Mutating a minibinder against a Shewanella DUF406 family protein

The target is a DUF406 family protein from Shewanella: MIKQIKQQQGNVSDSCTECGSYVDIGAVVEAEDTILQLSFVGDDALLQAQSMQQVAQERFPDTKADIIDEDSAISLKLDFAFSVEKMIFQLENQL

The starting binder is: EDAKERYYALLELAIEAVGEYYLRKKGVSLDDDDEEVYEAYLEIQDEFFEENPDEVDKIYEMIEKDPDNAEEIRKELAEFMFKFVDFLNERR

Predicted starting complex, target first:
């Protein structure tokens, strides 16, 4: 099946009239909205970012976190394993 | 009211997110014809609501009573989602 599709794609490069009918790949996609970026400012910005990271990783242990020191802010990037976990975290923490 | 409509949409999105979690846990693509996995999810969803009959009703009541009470509505919705995810994990 997949090998036959690749051969057909060799002919499709000139016109995409048949592309849309055979390769509805978009129907497989779930927008994996698993990234939450937060920004903290003020004297305790790093501590606030670290506290939020701890809350996220205690709630969802597989969550990855990265704290970046920007010029006037601390940025926290949370990478959840599932979009449902991101949504729960946002709801629980008023985000 | 705009606030009520927003929270009803959010509840619907929450249920969809839990369903997506189940499908991904089973390794099923959304473009897949795997009716059996989808039907299994619907059966588990029915069981969850039978065992937790007040969970959704509580959220509806909170939205209708005070749609501006965002903090409490959001926390209740998160608790609903977490309980539902836990319920799914028990059933593998």
């Amino acid at each position: 099946m997949i090998k036959q599709i690749k051969q057909q794609q060799g002919n499709v490069s000139d016109s995409c009239t048949e592309c849309g009918s055979y390769v509805d790949i978009g129907a497989v996609v779930e927008a994996e909205d698993t990234i939450l970026q937060l920004s903290f400012v003020g004297d305790d910005a790093l501590l606030q970012a670290q506290s939020m990271q701890q809350v996220a990783q205690e709630r969802f242990p597989d969550t990855k976190a990265d704290i970046i020191d920007e010029d006037s802010a601390i940025s926290l990037k949370l990478d959840f394993a599932f979009s449902v976990e991101k949504m729960i975290f946002q709801l629980e923490n008023q985000l | 009211e705009d606030a009520k409509e927003r929270y009803y949409a959010l509840l619907e999105l929450a249920i969809e997110a839990v369903g997506e979690y189940y499908l991904r846990k089973k390794g099923v693509s959304l473009d897949d014809d795997d009716e059996e996995v989808y039907e299994a999810y619907l059966e588990i969803q029915d069981e969850f609501f039978e065992e937790n009959p007040d969970e959704v009703d509580k959220i509806y009541e909170m939205i209708e009573k005070d749609p501006d009470n965002a903090e409490e509505i959001r926390k209740e919705l998160a608790e609903f989602m977490f309980k539902f995810v836990d319920f799914l994990n028990e059933r593998r």

All structures and binding effects described here are predicted by computation, and none is measured.

The first variant is Val18Trp + Leu30His + Ala78Lys + Phe82Asp. The binder's Val18 grazes target Val84, Leu30 has no regular partner, Ala78 rests against target Leu91 and Glu92, and Phe82 meets target Arg59 and Ile88. This variant is predicted to perform far worse than the starting design, which remains the parent sequence. No reliable binding position emerges. New charges beside greasy target side chains may be responsible, though the bulky tryptophan could also contribute.

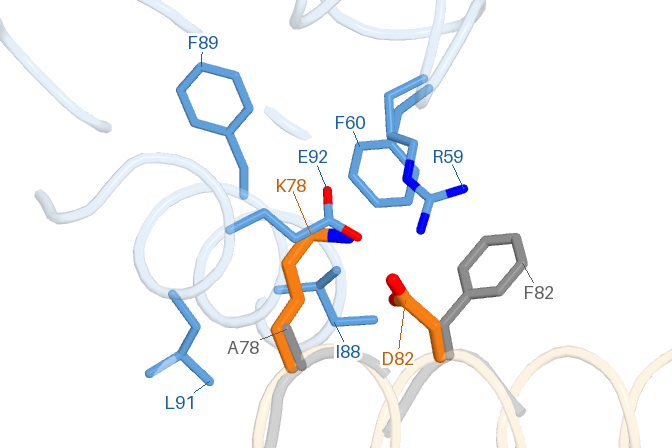
Ala78Lys and Phe82Asp near target Arg59, Ile88, Leu91 and Glu92, with old side chains gray, new ones orange and target residues blue. Here and below, any dashes link polar atoms that lie close in one sampled model; the text follows the consensus of the predictions, so the two can differ.

Glu20Asp + Ala78Lys shortens a glutamate that brushes target Ser83 and again replaces the alanine beside target Leu91 and Glu92. The pair leaves the predicted hold far looser, and the binder's placement is uncertain. Lys78 is common to both variants so far, suggesting that a long, charged side chain fits poorly here, although it is never tested alone.

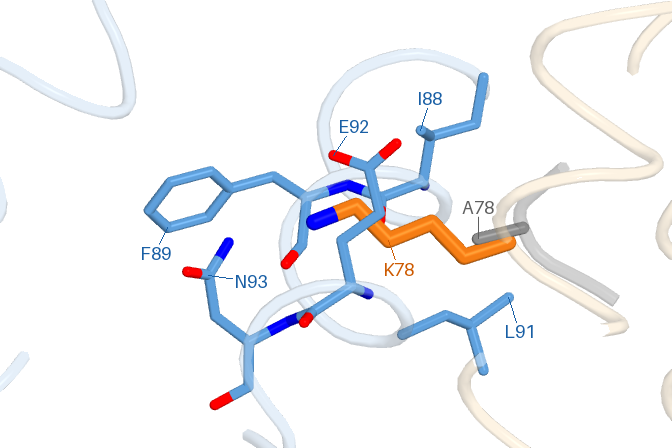
Ala78Lys among target Ile88, Leu91 and Glu92.

In Asp31Lys + Lys75Leu, the aspartate is a loop residue without a steady partner, and the lysine skims target Leu91, Glu92 and Gln94. With these mutations, the binder is expected to bind about as strongly, so the parent sequence stays. Leu75 leans on target Glu92. Binder Arg24 gains a hydrogen bond to the backbone of target Ala81 while binder Glu71 loses its bond to target Gln94, changes that may cancel.

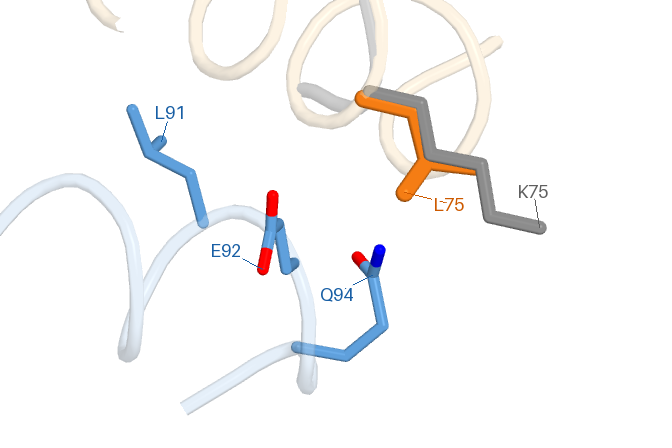
Lys75Leu beside target Leu91, Glu92 and Gln94.

Glu71Asn + Leu77Lys + Met81Arg alters the binder's fourth helix. Glu71 hydrogen-bonds through its backbone to target Gln94, Leu77 touches target Leu91, and Met81 covers target Val84, Met87 and Ile88. With all three present, the predicted hold loosens greatly, and no dependable complex forms. The likely cost is pressing two positive charges against a hydrophobic surface that cannot replace the water they give up.

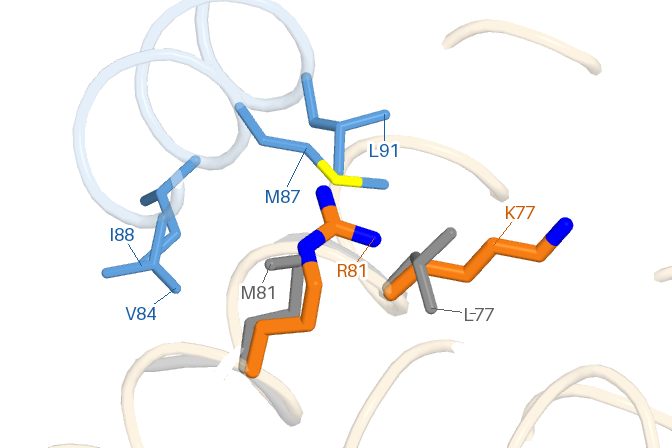
Leu77Lys and Met81Arg facing target Val84, Met87, Ile88 and Leu91.

Leu30Met + Arg74Lys + Phe82Tyr changes the free loop leucine, the phenylalanine against target Arg59 and Ile88, and an arginine that touches target Leu91 and Gln94 and hydrogen-bonds to the backbone of target Gln90 and Leu95. This sequence binds with much the same predicted tightness and is set aside. Tyr82 keeps its contacts, and Lys74 keeps the packing without the hydrogen bonds. New contacts, from Met30 to target Gln9 and Ala78 to target Ile88, may compensate.

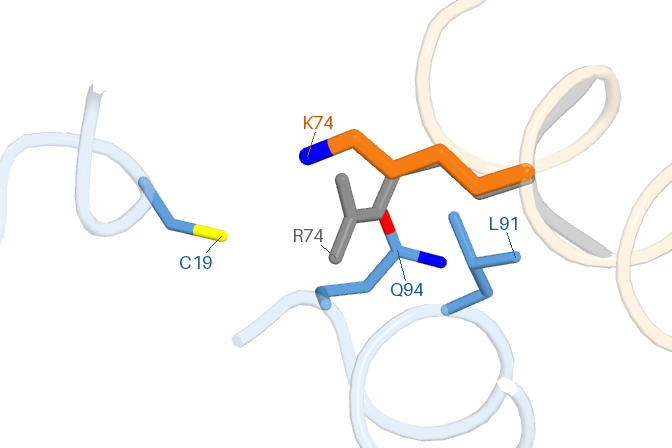
Arg74Lys beside target Leu91 and Gln94.

Arg24Asn + Arg74Val replaces that same arginine and another, in the first helix, which lies against target Phe82. The variant is predicted to perform far worse than the parent sequence and has no well-defined position on the target. Both replacements are shorter and may lose contacts at opposite ends of the interface, but their effects cannot be separated.

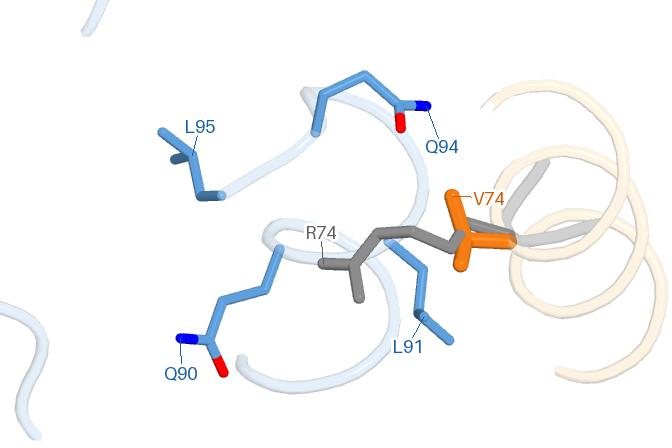
Arg74Val near target Gln90, Leu91, Gln94 and Leu95.

Tyr21Val + Arg24Leu + Ser29Lys changes both binder residues that meet target Phe82, along with a loop serine lacking a partner. Tyr21 also touches target Val84. These mutations leave the computed hold much looser, with no convincing placement. Valine probably cannot cover the hydrophobic area that the tyrosine ring does, though Leu24 may share the blame.

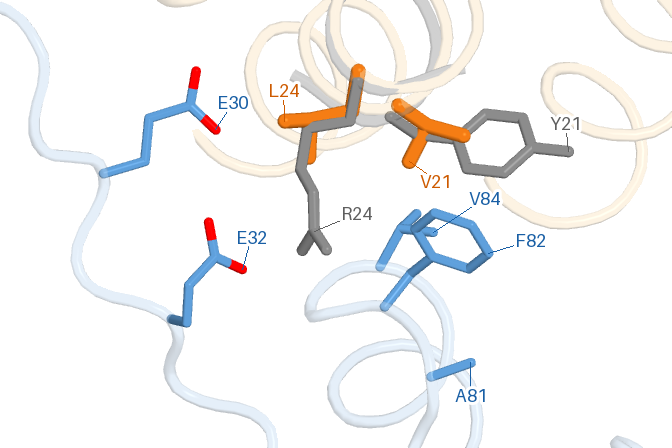
Tyr21Val and Arg24Leu near target Phe82 and Val84.

Asp31Lys + Lys75Leu + Met81Leu revisits an earlier pair and adds a change to the methionine over target Val84, Met87 and Ile88. So mutated, the binder is expected to bind about as strongly, and the parent sequence is retained. Leu81 keeps target Met87 and Ile88 but misses Val84, and binder Leu10 slips off target Met87. Since the pair was also neutral without it, leucine seems an adequate hydrophobic substitute.

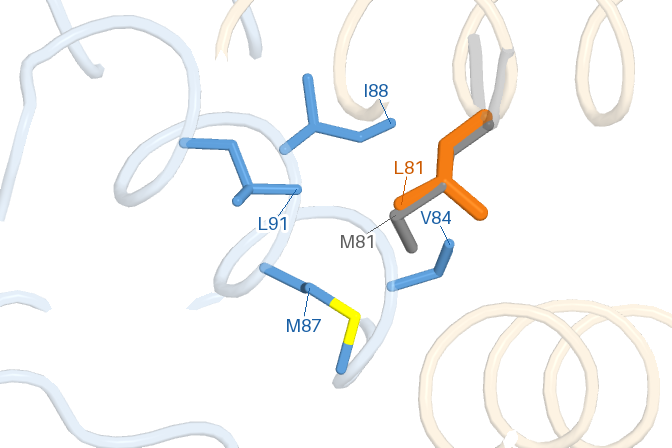
Met81Leu over target Val84, Met87 and Ile88.

Ala17Met + Leu77Gln + Met81Phe replaces an alanine on target Val84, the leucine on target Leu91 and that same methionine. With this combination, the predicted hold loosens sharply, and the complex is too uncertain to read. Polar glutamine may be a poor partner for target Leu91, or the two larger side chains may crowd each other.

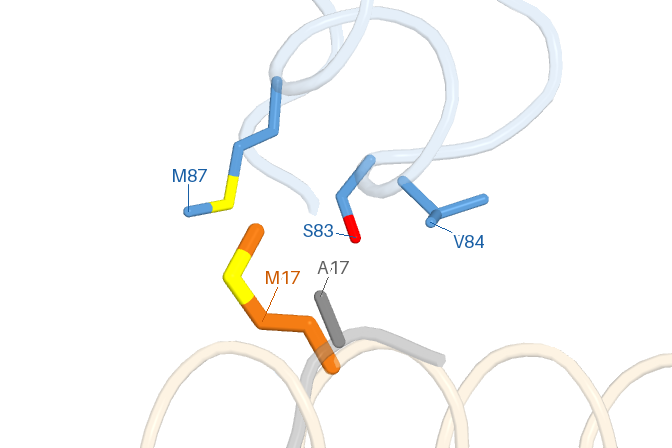
Ala17Met near target Ser83, Val84 and Met87.

In Asp2Pro + Leu13Lys + Gln45His, only the leucine has a steady contact, with target Met87. This sequence is predicted to bind more tightly and becomes the parent sequence. The contacts do not explain the gain: Lys13 merely brushes target Met87, Pro2 and His45 have no partners, and binder Glu71 loses its hydrogen bond to target Gln94.

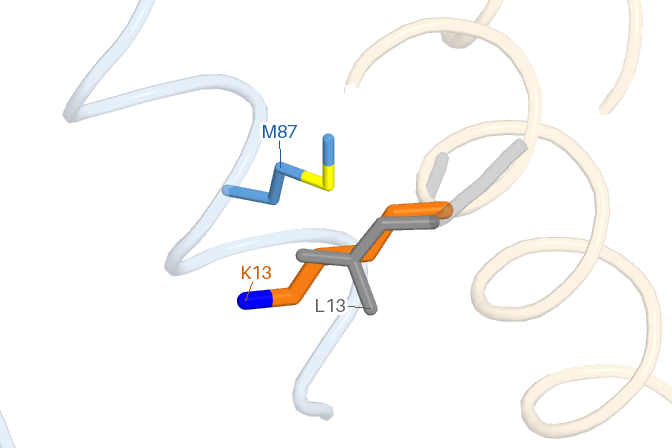
Leu13Lys beside target Met87.

Glu71Lys + Arg74Asn + Lys83Arg changes the glutamate against target Gln94, the arginine bonded to the backbone of target Gln90 and Leu95, and a lysine without a partner. The variant's predicted performance is on par with the parent sequence, so it is not kept. Lys71 still meets target Gln94, while Asn74 touches target Leu91 and hydrogen-bonds to target Gln94. That bond plausibly stands in for the arginine's.

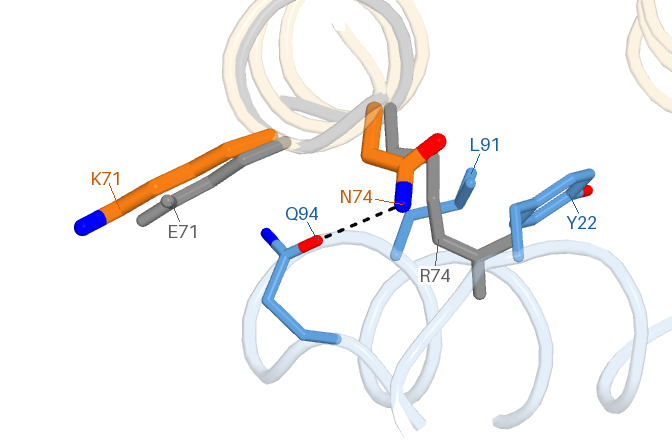
Glu71Lys and Arg74Asn near target Leu91 and Gln94.

Next is Arg24Phe + Arg74Tyr + Phe82Val. In the current parent sequence, Arg24 touches target Phe82 and forms a salt bridge with target Glu32, Arg74 has its backbone bonds and meets target Leu91, and binder Phe82 contacts target Arg59 and Ile88. The mutations leave the predicted hold about as it was and are dropped. Phe24, Tyr74 and Val82 retain target Phe82, Leu91 and Ile88, respectively. Preserved hydrophobic contact appears to make the arginines' polar bonds dispensable here.

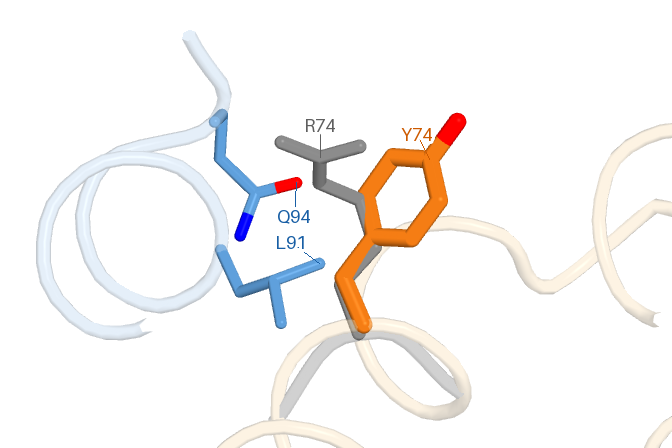
Arg74Tyr beside target Leu91 and Gln94.

Arg74Leu + Leu77Glu replaces two binder residues that both touch target Leu91. With this pair, the binder is expected to bind far less strongly, and it finds no trustworthy position. Leucine cannot make the arginine's hydrogen bonds, but the preceding variant managed without them. Glu77 is the likelier culprit, since every charged or polar replacement there accompanies a large drop.

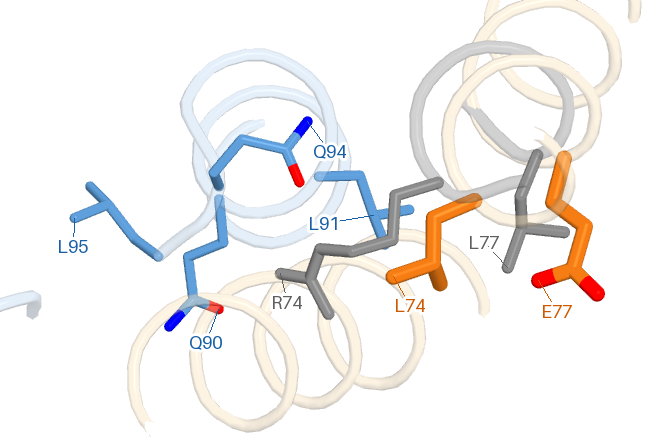
Arg74Leu and Leu77Glu near target Gln90, Leu91, Gln94 and Leu95.

Ala14Arg + Phe82Leu changes an alanine against target Met87 and the phenylalanine on target Arg59 and Ile88. With both present, the predicted hold loosens greatly. The binder sits in a different orientation, with Arg14 hydrogen-bonding to the backbone of target Gly26 and Ala27, and Leu82 moving to target Glu92. Arginine is probably too large for the alanine's space, and its new bonds do not make up for the rearrangement.

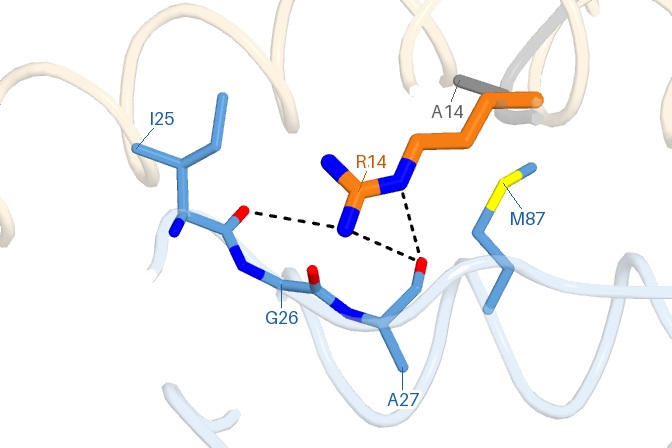
Ala14Arg near target Gly26, Ala27 and Met87.

Glu5Ala + Arg74Asn + Met81Phe changes a glutamate without a partner, the arginine bonded to target Gln90 and Leu95, and the methionine spanning target Val84, Met87 and Ile88. This sequence is predicted to bind more tightly and is the new parent sequence. Asn74 touches target Leu91 and hydrogen-bonds to target Gln94, while Phe81 rests on target Met87. Binder Arg24 and Glu71 gain hydrogen bonds to target Ala81 and Gln94, so a better overall seating may explain the gain. Phe81 evidently can fit, which points to its companions in the earlier variant with Met17 and Gln77.

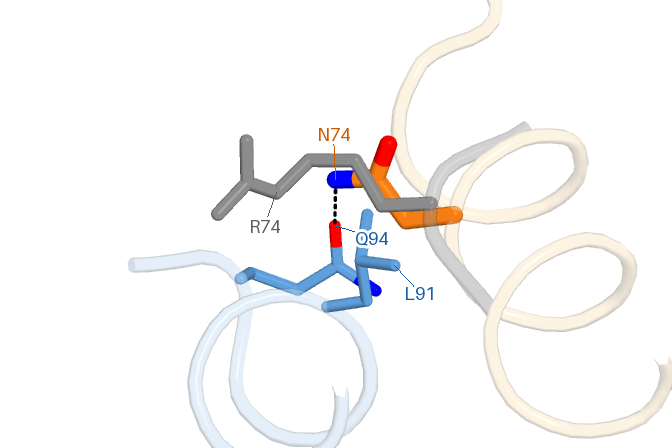
Arg74Asn beside target Leu91 and Gln94.

In Glu12Gln + Ala17Leu + Glu71Val + Phe82Gln, Glu12 has no regular partner, Ala17 touches target Val84, Glu71 bonds through its backbone to target Gln94, and binder Phe82 meets target Arg59 and Ile88. The variant is predicted to outperform the parent sequence, and all four mutations are carried forward. Leu17 spreads across target Ser83, Val84 and Met87, Gln82 hydrogen-bonds to target Arg59, and Val71 stays against target Gln94. The broader packing and new polar partner may outweigh the losses, which include binder Arg24's bond to target Ala81.

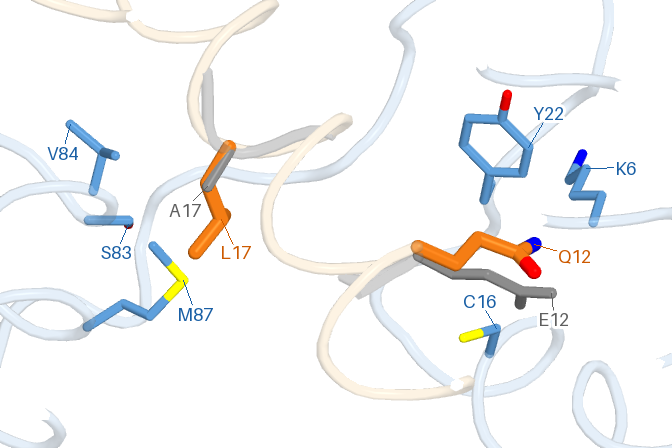
Ala17Leu and Glu12Gln, with target residues including Ser83, Val84 and Met87.

Tyr8His + Leu10Thr + Glu50Asp replaces a tyrosine against target Gln9, a leucine grazing target Leu91 and a glutamate with no partner. The mutations leave the computed hold looser and are discarded. None of the new residues makes a steady contact. The binder shifts, with Lys13, Glu16 and Tyr38 reaching target Val29, Lys6 and Met1, but these contacts apparently do not repay the lost hydrophobic bulk.

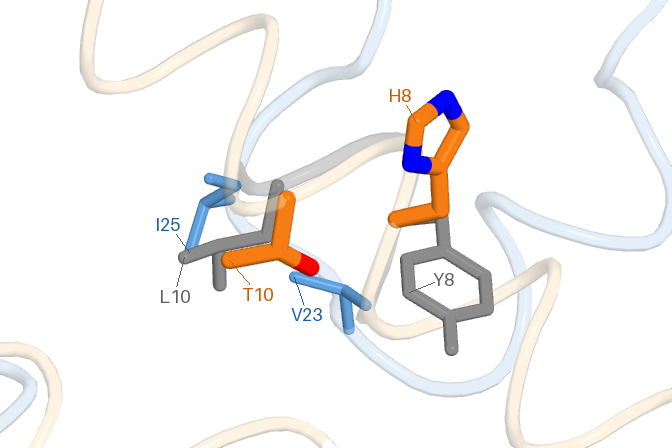
Tyr8His and Leu10Thr, with target Val23 and Ile25.

Leu11Phe + Ala14Gly changes a leucine that skims target Ile5 and the alanine against target Met87. With these mutations, the binder is expected to bind more strongly, and the variant becomes the parent sequence. Phe11 has no steady partner and Gly14 only grazes target Val84 and Met87, but binder Lys13, Ala78 and Phe81 gain contact with target Met87, Leu91 and Ile88. Removing the methyl group may let the helices settle closer, though an indirect effect of Phe11 is also possible.

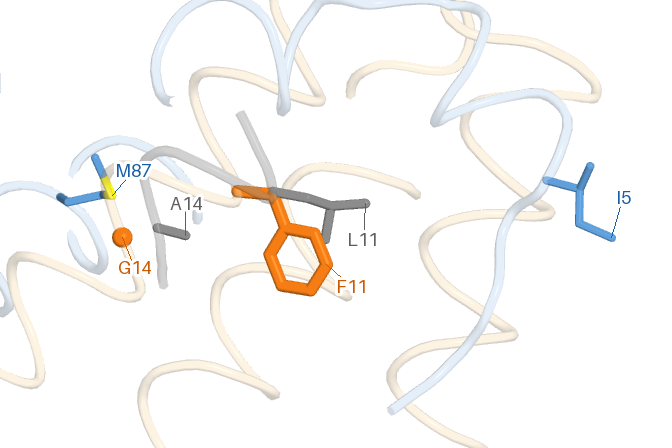
Leu11Phe and Ala14Gly near target Ile5 and Met87.

Gln12Ser + Gly14Gln + Arg24Tyr replaces a glutamine brushing target Val12, the glycine by target Val84 and Met87, and the arginine on target Phe82. With these present, the predicted hold loosens greatly. Tyr24 keeps target Phe82 and Ser12 skims target Gln9, while Gln14 has no steady contact. An aromatic ring was tolerated at binder position 24 before, so excess bulk at 14 seems the likelier cause.

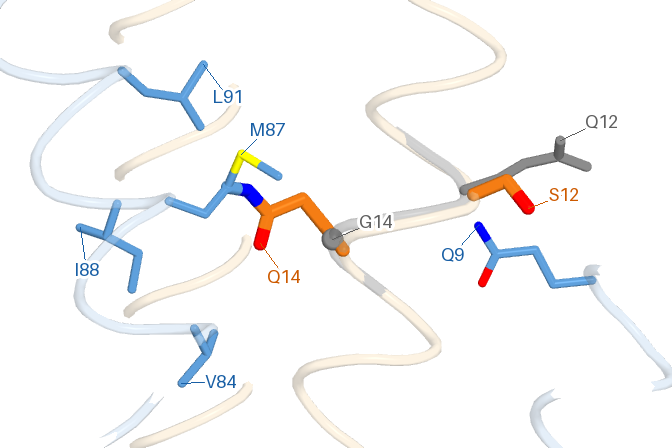
Gln12Ser and Gly14Gln, with target Gln9, Val84 and Met87.

The best design overall is therefore the Leu11Phe + Ala14Gly variant, which inherits Asp2Pro, Glu5Ala, Glu12Gln, Leu13Lys, Ala17Leu, Gln45His, Glu71Val, Arg74Asn, Met81Phe and Phe82Gln. It is predicted to bind far better than the starting design, with a confidently modelled interface.

Its sequence is: EPAKARYYALFQKGIELVGEYYLRKKGVSLDDDDEEVYEAYLEIHDEFFEENPDEVDKIYEMIEKDPDNAVEINKELAEFFQKFVDFLNERR

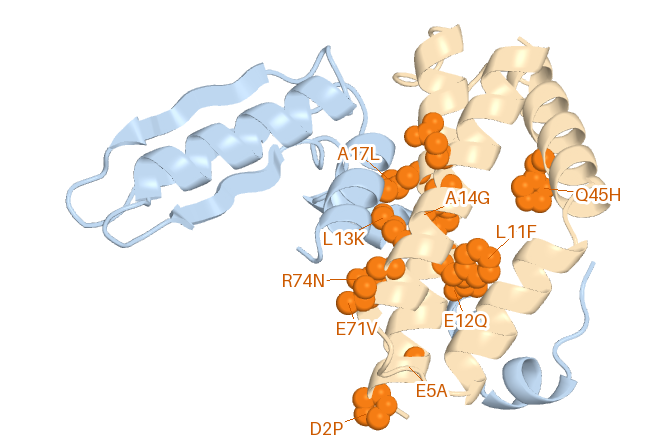
The final complex, with the target pale blue, the binder pale orange and side chains that differ from the start as orange spheres.

The predictions favor a binder whose first and fourth helices cover the target's hydrophobic strip of Phe82, Val84, Met87, Ile88 and Leu91. On the binder, that means leucines at 10, 17 and 77, phenylalanine at 81 and valine at 85, with Tyr21 and a long or aromatic side chain at 24 against target Phe82. Binder positions 14 and 78 do best small, as glycine and alanine. At the edge, Asn74 and Gln82 offer neutral hydrogen-bonding partners to target Gln94 and Arg59, although both positions tolerate some other side chains.

The predictions disfavor bulk at binder position 14, lysine at 78, polar or charged residues at 77, arginine at 81, and shrinking Tyr21. Because every variant combines mutations, these preferences are inferences, best supported where they recur, as at 14, 77 and 78.